Mutations in a nanobody against a DUF503 domain-containing protein from Chloroflexota

Target sequence: MNVAVCALKFRLPENHSLKGKRQIVHSITGRLQNRFHVTAAEVEGQGLWQVCTIGIACVSNCGEHARETIEHAVAFVVEGYPDIEVLGVRMEVIPVD

Starting nanobody, numbered sequentially along the chain: QVQLQESGGGLVQPGGSLRLSCAASGDISSILASGWYRQSPGKQRELVATIANDGYTLHVYSVKGRFTISRENAKNAWYLQMNSLKPEDTGVYYCHAGFEYRPPSWGQGTQVTVSS

A model of the two together, with the target as the first chain:
Amino acid sequence: MNVAVCALKFRLPENHSLKGKRQIVHSITGRLQNRFHVTAAEVEGQGLWQVCTIGIACVSNCGEHARETIEHAVAFVVEGYPDIEVLGVRMEVIPVD
Amino acid sequence: QVQLQESGGGLVQPGGSLRLSCAASGDISSILASGWYRQSPGKQRELVATIANDGYTLHVYSVKGRFTISRENAKNAWYLQMNSLKPEDTGVYYCHAGFEYRPPSWGQGTQVTVSS
Repeated sequence: MNVAVCALKFRLPENHSLKGKRQIVHSITGRLQNRFHVTAAEVEGQGLWQVCTIGIACVSNCGEHARETIEHAVAFVVEGYPDIEVLGVRMEVIPVD
Repeated sequence: QVQLQESGGGLVQPGGSLRLSCAASGDISSILASGWYRQSPGKQRELVATIANDGYTLHVYSVKGRFTISRENAKNAWYLQMNSLKPEDTGVYYCHAGFEYRPPSWGQGTQVTVSS
């Protein structure tokens, strides 16, 4: 069993409230979960208005498929939310067992 | 403050190559992300590629395998190597420096035109 994990850090330059950030984060995580069947949540910066780190994880019996799923999910966010400013991407595939 | 200066744009035929350069000066130690965005007339500016301080790179799907971002820390510069250029790649390319707690710095933009 393999787990692919990713931390996607980004800035929301047009967002000016914590409520607005929560709505954007909810939209991103909900769409990731629905389209890619991944776990997604904000993992850092919950009190910040314009900076967000979203954690994304999925499991597979094939680490390559897990990594590809995460890469598609990241691309979906980056290309589907053109107003975000990407600050970092960290990705790892972890064998379990 | 961080000032960014692009170079390397131009006119090239489809299938050709260009290399963009971005030179950074000022408070460069505060840069969290170094990247390239592009904009065609009438469209929003879009990410092309970005490189984090630890060297992890992200390229959007439309350029993956054709473009390569790199960073040269000794010169406070980063580059976009653009191979197998297509007409769809035409636009103004901006270098980008991202910061955690303040607005980004942008270069002035360099025109890339892919046309026969």

All structures, and all verdicts on whether a mutation strengthened, weakened or preserved binding, were computed rather than measured.

1. With Tyr56Lys in CDR2 and Glu100Asp in CDR3, affinity was predicted to fall sharply. In the starting design, the first incumbent, Tyr56 lay against target Val89 and Met91, while Glu100 formed a salt bridge with target Lys9 and a backbone hydrogen bond to Arg11. The variant could not be placed reliably. Losing the ring or shortening the acid's reach could each have been responsible.

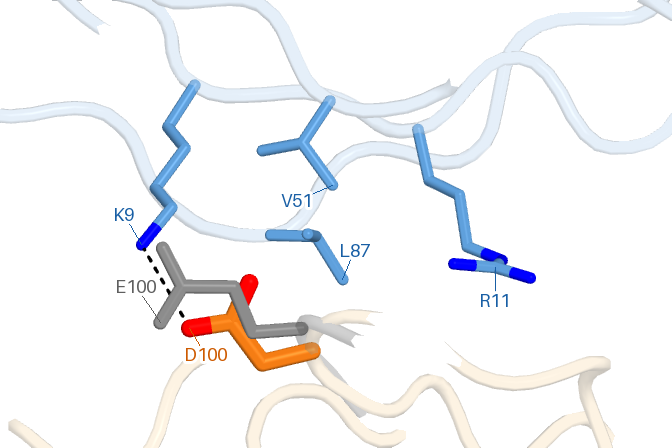
Glu100Asp near target Lys9, Arg11, Val51 and Leu87, with the old side chain gray, the new one orange and target residues blue. Dashes in these pictures mark polar contacts in a single prediction; the description keeps to bonds found in a majority of the models.

2. Introduced together, Leu32Phe in CDR1 and Phe99Val in CDR3 were a large predicted setback. Leu32 had only grazed target Lys9 and Leu87, and Phe99 had grazed Arg11, Glu85 and Leu87. Such light contacts did not explain the result, and no dependable model of the new complex emerged.

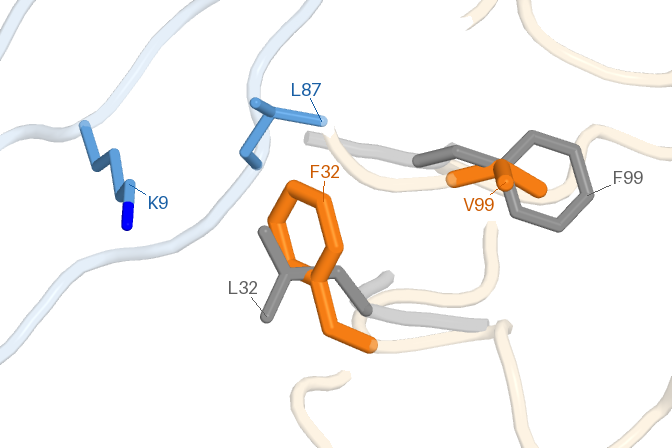
Leu32Phe and Phe99Val, overlaid on the incumbent's pose near target Lys9 and Leu87.

3. The Tyr56Phe and Tyr101Ile design showed poorer predicted binding. Phe56 kept the contacts with target Val89 and Met91 and added Glu71, while Ile101 gave up tyrosine's faint touch on Arg11 and Leu48. Binder Leu58 gained target Ala75, but His96 lost its hold on target Glu85 and Glu100 its hydrogen bond to Arg11. The cost therefore appeared to lie in a loosened CDR3.

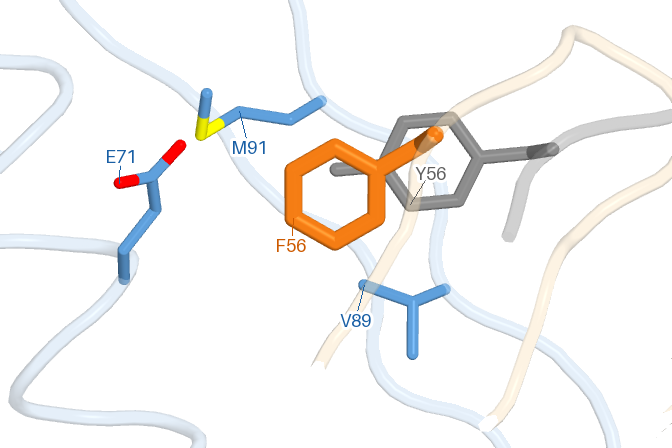
Tyr56Phe beside target Glu71, Val89 and Met91.

4. Taken as a pair, Glu100Pro and Pro103Lys were expected to bind less tightly than the incumbent. Pro103 had made no lasting contact, and the variant's placement was uncertain. Proline at 100 could neither pair with target Lys9 nor donate a backbone hydrogen bond, and relocating a proline may also have reshaped CDR3.

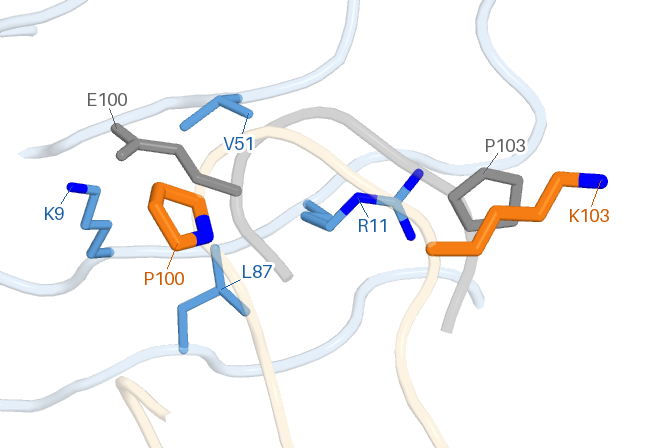
Glu100Pro and Pro103Lys with target Lys9, Arg11, Val51 and Leu87.

5. With Ala52Met, Phe99Tyr and Arg102Ala, affinity was predicted to rise, and this design became the incumbent. Where Ala52 in CDR2 had made no regular contact, the long, flexible methionine lay along target strand residues Val86, Leu87 and Gly88. Tyr99 gained a backbone hydrogen bond to target Arg11, and Ala102 kept the one made by arginine, suggesting that this bond needed no long side chain. Binder Leu58 gained target Val86, while Ala33 lost Leu87. The added nonpolar coverage was a plausible benefit, though no mutation was isolated.

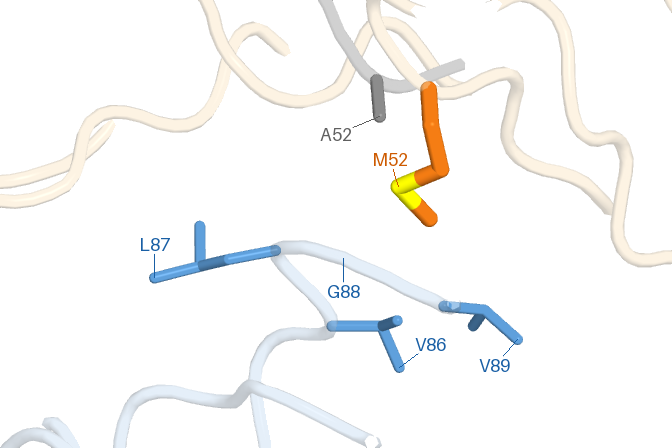
Ala52Met beside target Val86, Leu87, Gly88 and Val89.

6. Introduced into the new incumbent, Asp54Thr, Tyr56Ile and Gly98Glu were a major setback for predicted binding. Asp54 had brushed target Val89, Tyr56 had covered Val89 and Met91, and Gly98 had lain just within reach of Glu85 and Leu87. The variant had no trustworthy pose. A glutamate at 98 may have crowded the strand or repelled target Glu85, but the CDR2 mutations could also have contributed.

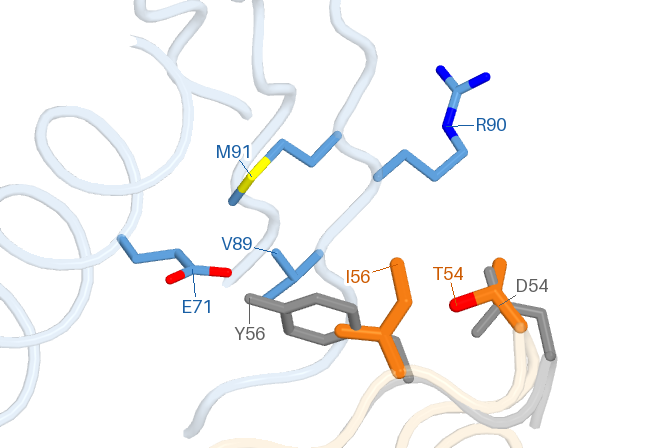
Tyr56Ile and Asp54Thr, overlaid on the incumbent's pose near target Glu71, Val89, Arg90 and Met91.

7. The Tyr56Asn, Gly98Trp and Tyr99Asp design showed much poorer predicted binding. It removed the ring beside target Val89 and Met91, put the bulkiest side chain in place of glycine, and added a charge at a residue whose backbone had bonded to target Arg11. With no reliable complex to inspect, these liabilities could not be separated.

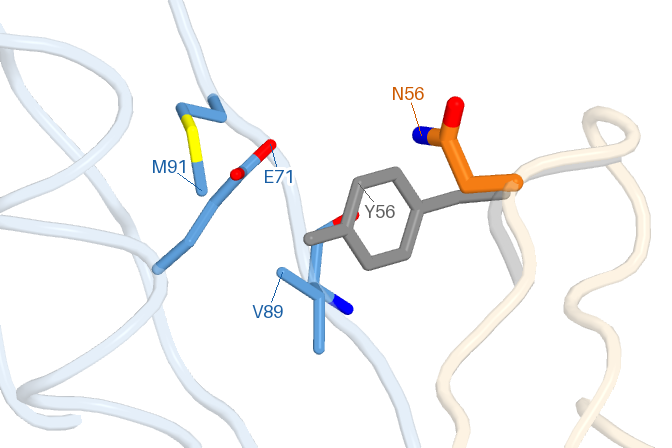
Tyr56Asn, overlaid on the incumbent's pose near target Glu71, Val89 and Met91.

8. Taken together, Glu100Tyr and Pro104Gly were expected to bind more tightly than the incumbent, and both were carried forward. Tyr100 gave up the salt bridge but kept the backbone bond to target Arg11, setting its ring against Lys9, Leu48 and Val51. This nonpolar patch apparently suited an aromatic residue. Gly104 retained only a trace of proline's contact with target Glu85, though its flexibility may have helped the loop settle. Binder Leu32 and Ala33 closed onto target Leu87, and Tyr37 gained a hydrogen bond to the Val86 backbone. Binder Leu58 lost target Val86, and Tyr99 its bond to Arg11.

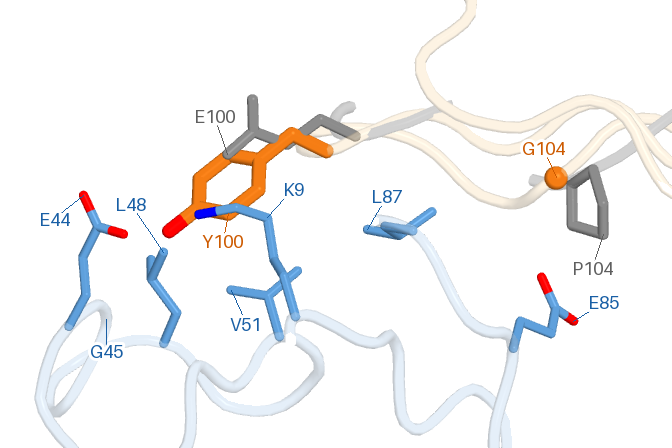
Glu100Tyr and Pro104Gly with target Lys9, Leu48, Val51, Glu85 and Leu87.

9. With Tyr56His and Leu58Tyr, affinity was predicted to increase, giving a new incumbent. Leu58 had rested on target Val78, whereas the larger tyrosine spanned Val74 and Val78 of the helix and Val89 of the strand, probably shielding these valines more fully. Residue 56 moved from target Val89 to Arg90, which also met binder Met52 and formed a salt bridge with Asp54. In the framework, Leu47 gained target Val86, while Gln44 lost its hydrogen bond to Asp83, Thr50 lost Val86 and Val60 lost Glu79.

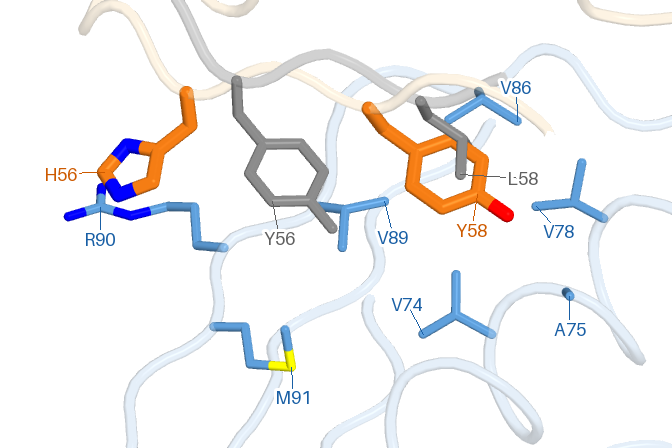
Leu58Tyr and Tyr56His with target Val74, Val78, Val86, Val89 and Arg90.

10. Introduced into this binder, His96Asn and Pro103Glu were roughly neutral for predicted binding, and the incumbent stayed. His96 had leaned on target Glu85 and hydrogen-bonded to it, whereas the shorter asparagine scarcely reached it. Residue 103 only skimmed target Arg11 in either form. The histidine's bond thus seemed dispensable, unless the new glutamate compensated.

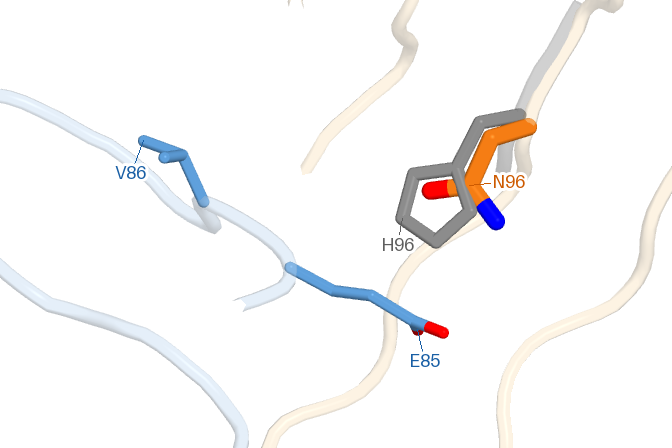
His96Asn beside target Glu85 and Val86.

11. The His56Tyr and Ala102Glu design showed poorer predicted binding. Tyr56 kept the contact with target Arg90 and added Val89, while Glu102 preserved the backbone bond to Arg11 without forming a salt bridge. The contacts did not account for the decline.

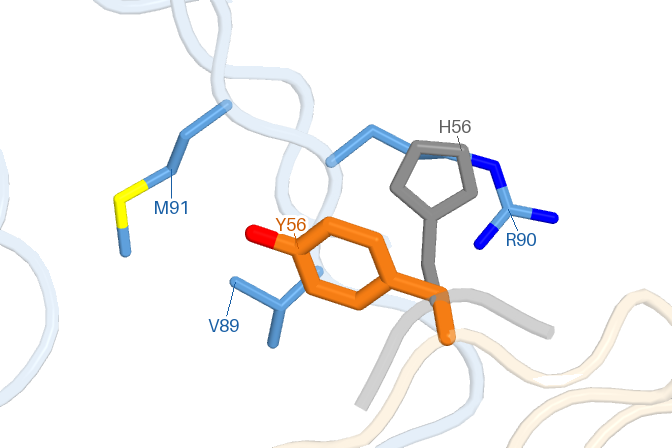
His56Tyr beside target Val89, Arg90 and Met91.

12. Taken together, the reversions Tyr58Leu and Tyr100Glu were expected to bind far less tightly than the incumbent. Leu58 held target Val74 but not Val78 or Val89. Glu100 recovered the salt bridge to target Lys9 and kept the Arg11 bond, but abandoned Leu48 and Val51. Binder Met52 shifted from target Arg90 to Val89 and Thr50 regained Val86, while Leu32 lost Leu87 and Gln44 lost Pro82. The two rings, jointly, appeared to be worth much more than the restored ion pair.

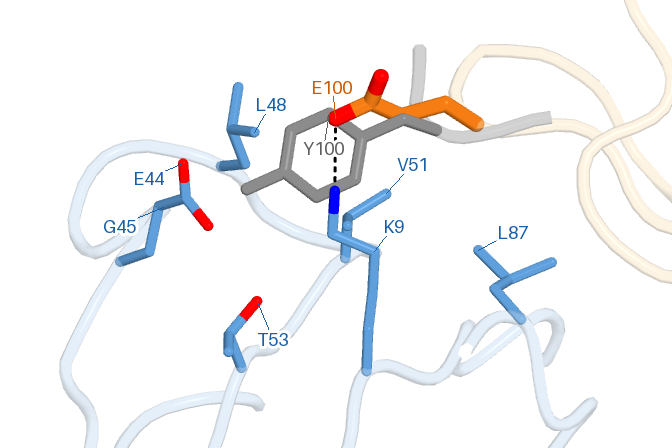
Tyr100Glu with target Lys9, Leu48, Val51 and Leu87.

13. With Ala33Val, His56Asn and Gly98Phe, affinity was predicted to drop steeply. His56 had rested against target Arg90, while Ala33 touched Leu87 and Gly98 just reached it. Enlarging both small residues beside the same leucine may have overfilled the space, although the variant's pose was too uncertain to show this.

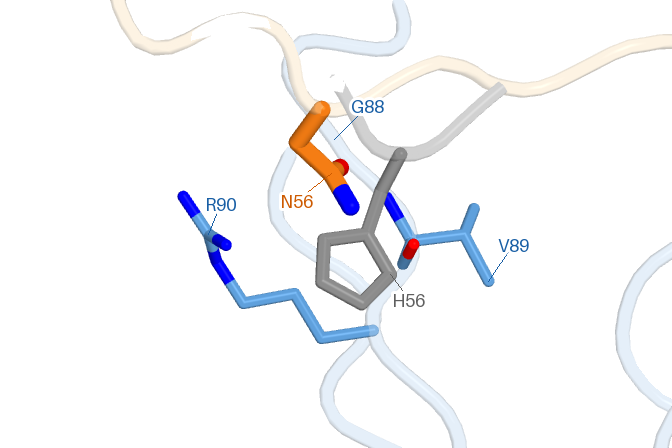
His56Asn near target Gly88, Val89 and Arg90.

14. Introduced together in CDR2, Met52Tyr and Asp54Glu were a predicted setback. Tyr52 kept methionine's contact with target Gly88 and exchanged Arg90 for Val89, hydrogen-bonding to the valine's backbone. Glu54, despite carrying the same charge as aspartate, lost the salt bridge to target Arg90 and found no other partner. The new hydrogen bond seemingly did not repay the weaker grip on that arginine.

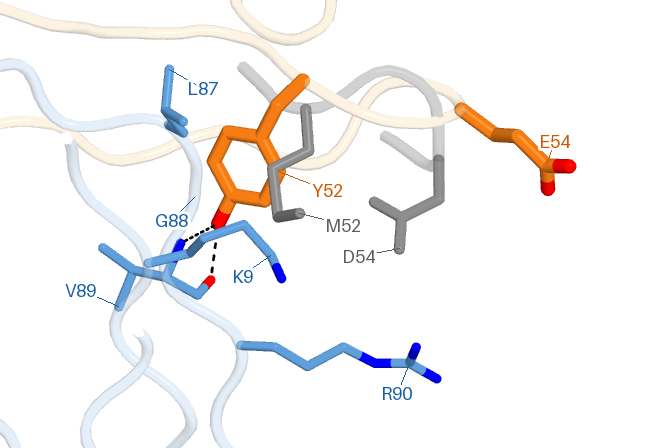
Met52Tyr and Asp54Glu with target Leu87, Gly88, Val89 and Arg90.

15. The His56Lys and Pro103Glu design showed essentially unchanged predicted binding and was not adopted. Lys56 made only glancing contact with target Arg90, where histidine had sat closely, and Glu103 stayed at the fringe of Arg11. In this setting, position 56 apparently needed no ring and tolerated even a positive charge near the arginine.

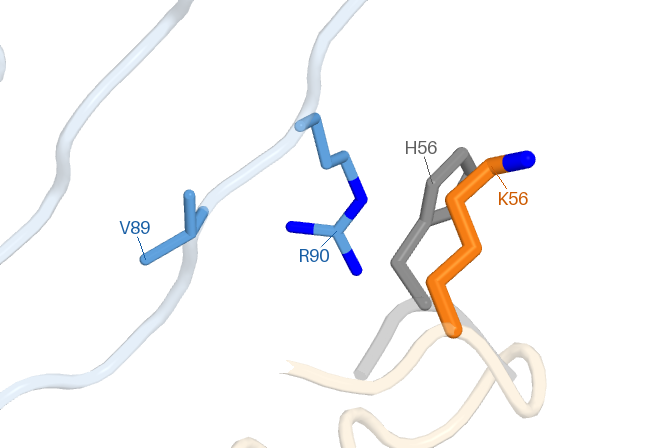
His56Lys beside target Val89 and Arg90.

16. Taken as a pair, Gly98Phe and Tyr99Phe were expected to bind much less tightly than the incumbent. Yet Phe98 touched target Phe10, Arg11, Glu85, Val86 and Leu87, where glycine had only grazed Leu87. Phe99 made a backbone bond to target Arg11, and binder Thr50 regained Val86. The contacts alone did not explain the loss. Since phenylalanine at 99 had been present in the starting design, suspicion fell on position 98, where a side chain may have strained the loop.

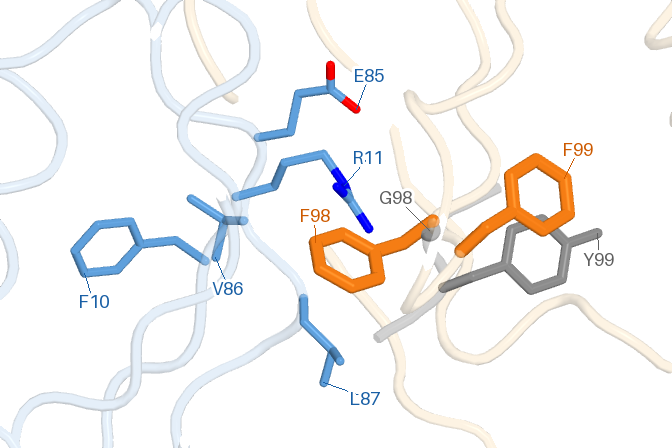
Gly98Phe and Tyr99Phe with target Phe10, Arg11, Glu85, Val86 and Leu87.

Design 9 was the best overall, with a confidently modelled interface and far better predicted binding than the start. It carried Ala52Met, Tyr56His, Leu58Tyr, Phe99Tyr, Glu100Tyr, Arg102Ala and Pro104Gly.

Final sequence: QVQLQESGGGLVQPGGSLRLSCAASGDISSILASGWYRQSPGKQRELVATIMNDGHTYHVYSVKGRFTISRENAKNAWYLQMNSLKPEDTGVYYCHAGYYYAPGSWGQGTQVTVSS

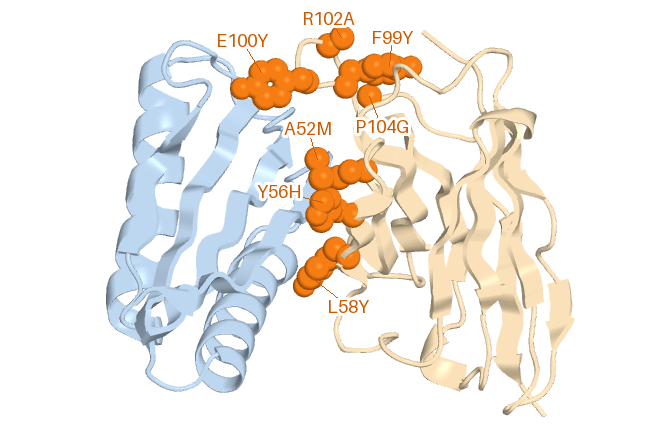
The final complex, with the target pale blue, the binder pale orange and side chains that differ from the start as orange spheres.

The predictions favored aromatic cover for two nonpolar patches: binder Tyr58 over target Val74, Val78 and Val89, and Tyr100 over Leu48 and Val51. Along the target strand, they favored a flexible methionine at 52 and a short acid at 54 to engage Arg90, with Leu32 and a small Ala33 against Leu87. Target Arg11 was held through the binder backbone at 100 and 102, and alanine sufficed at 102. The unchanged framework completed the interface, with Tyr37 bonding to the target Val86 backbone, Leu47 against Val78 and Val86, Tyr61 on the helix and Lys64 paired with Glu71. Binder positions 56, 96 and 103 allowed some polar alternatives.

The predictions disfavored removing both tyrosines at 58 and 100, or enlarging residues 52 and 54 together. Every design that replaced Gly98 also fared far worse, although always alongside other mutations, so glycine remained the safer choice there even when a larger residue offered more contact.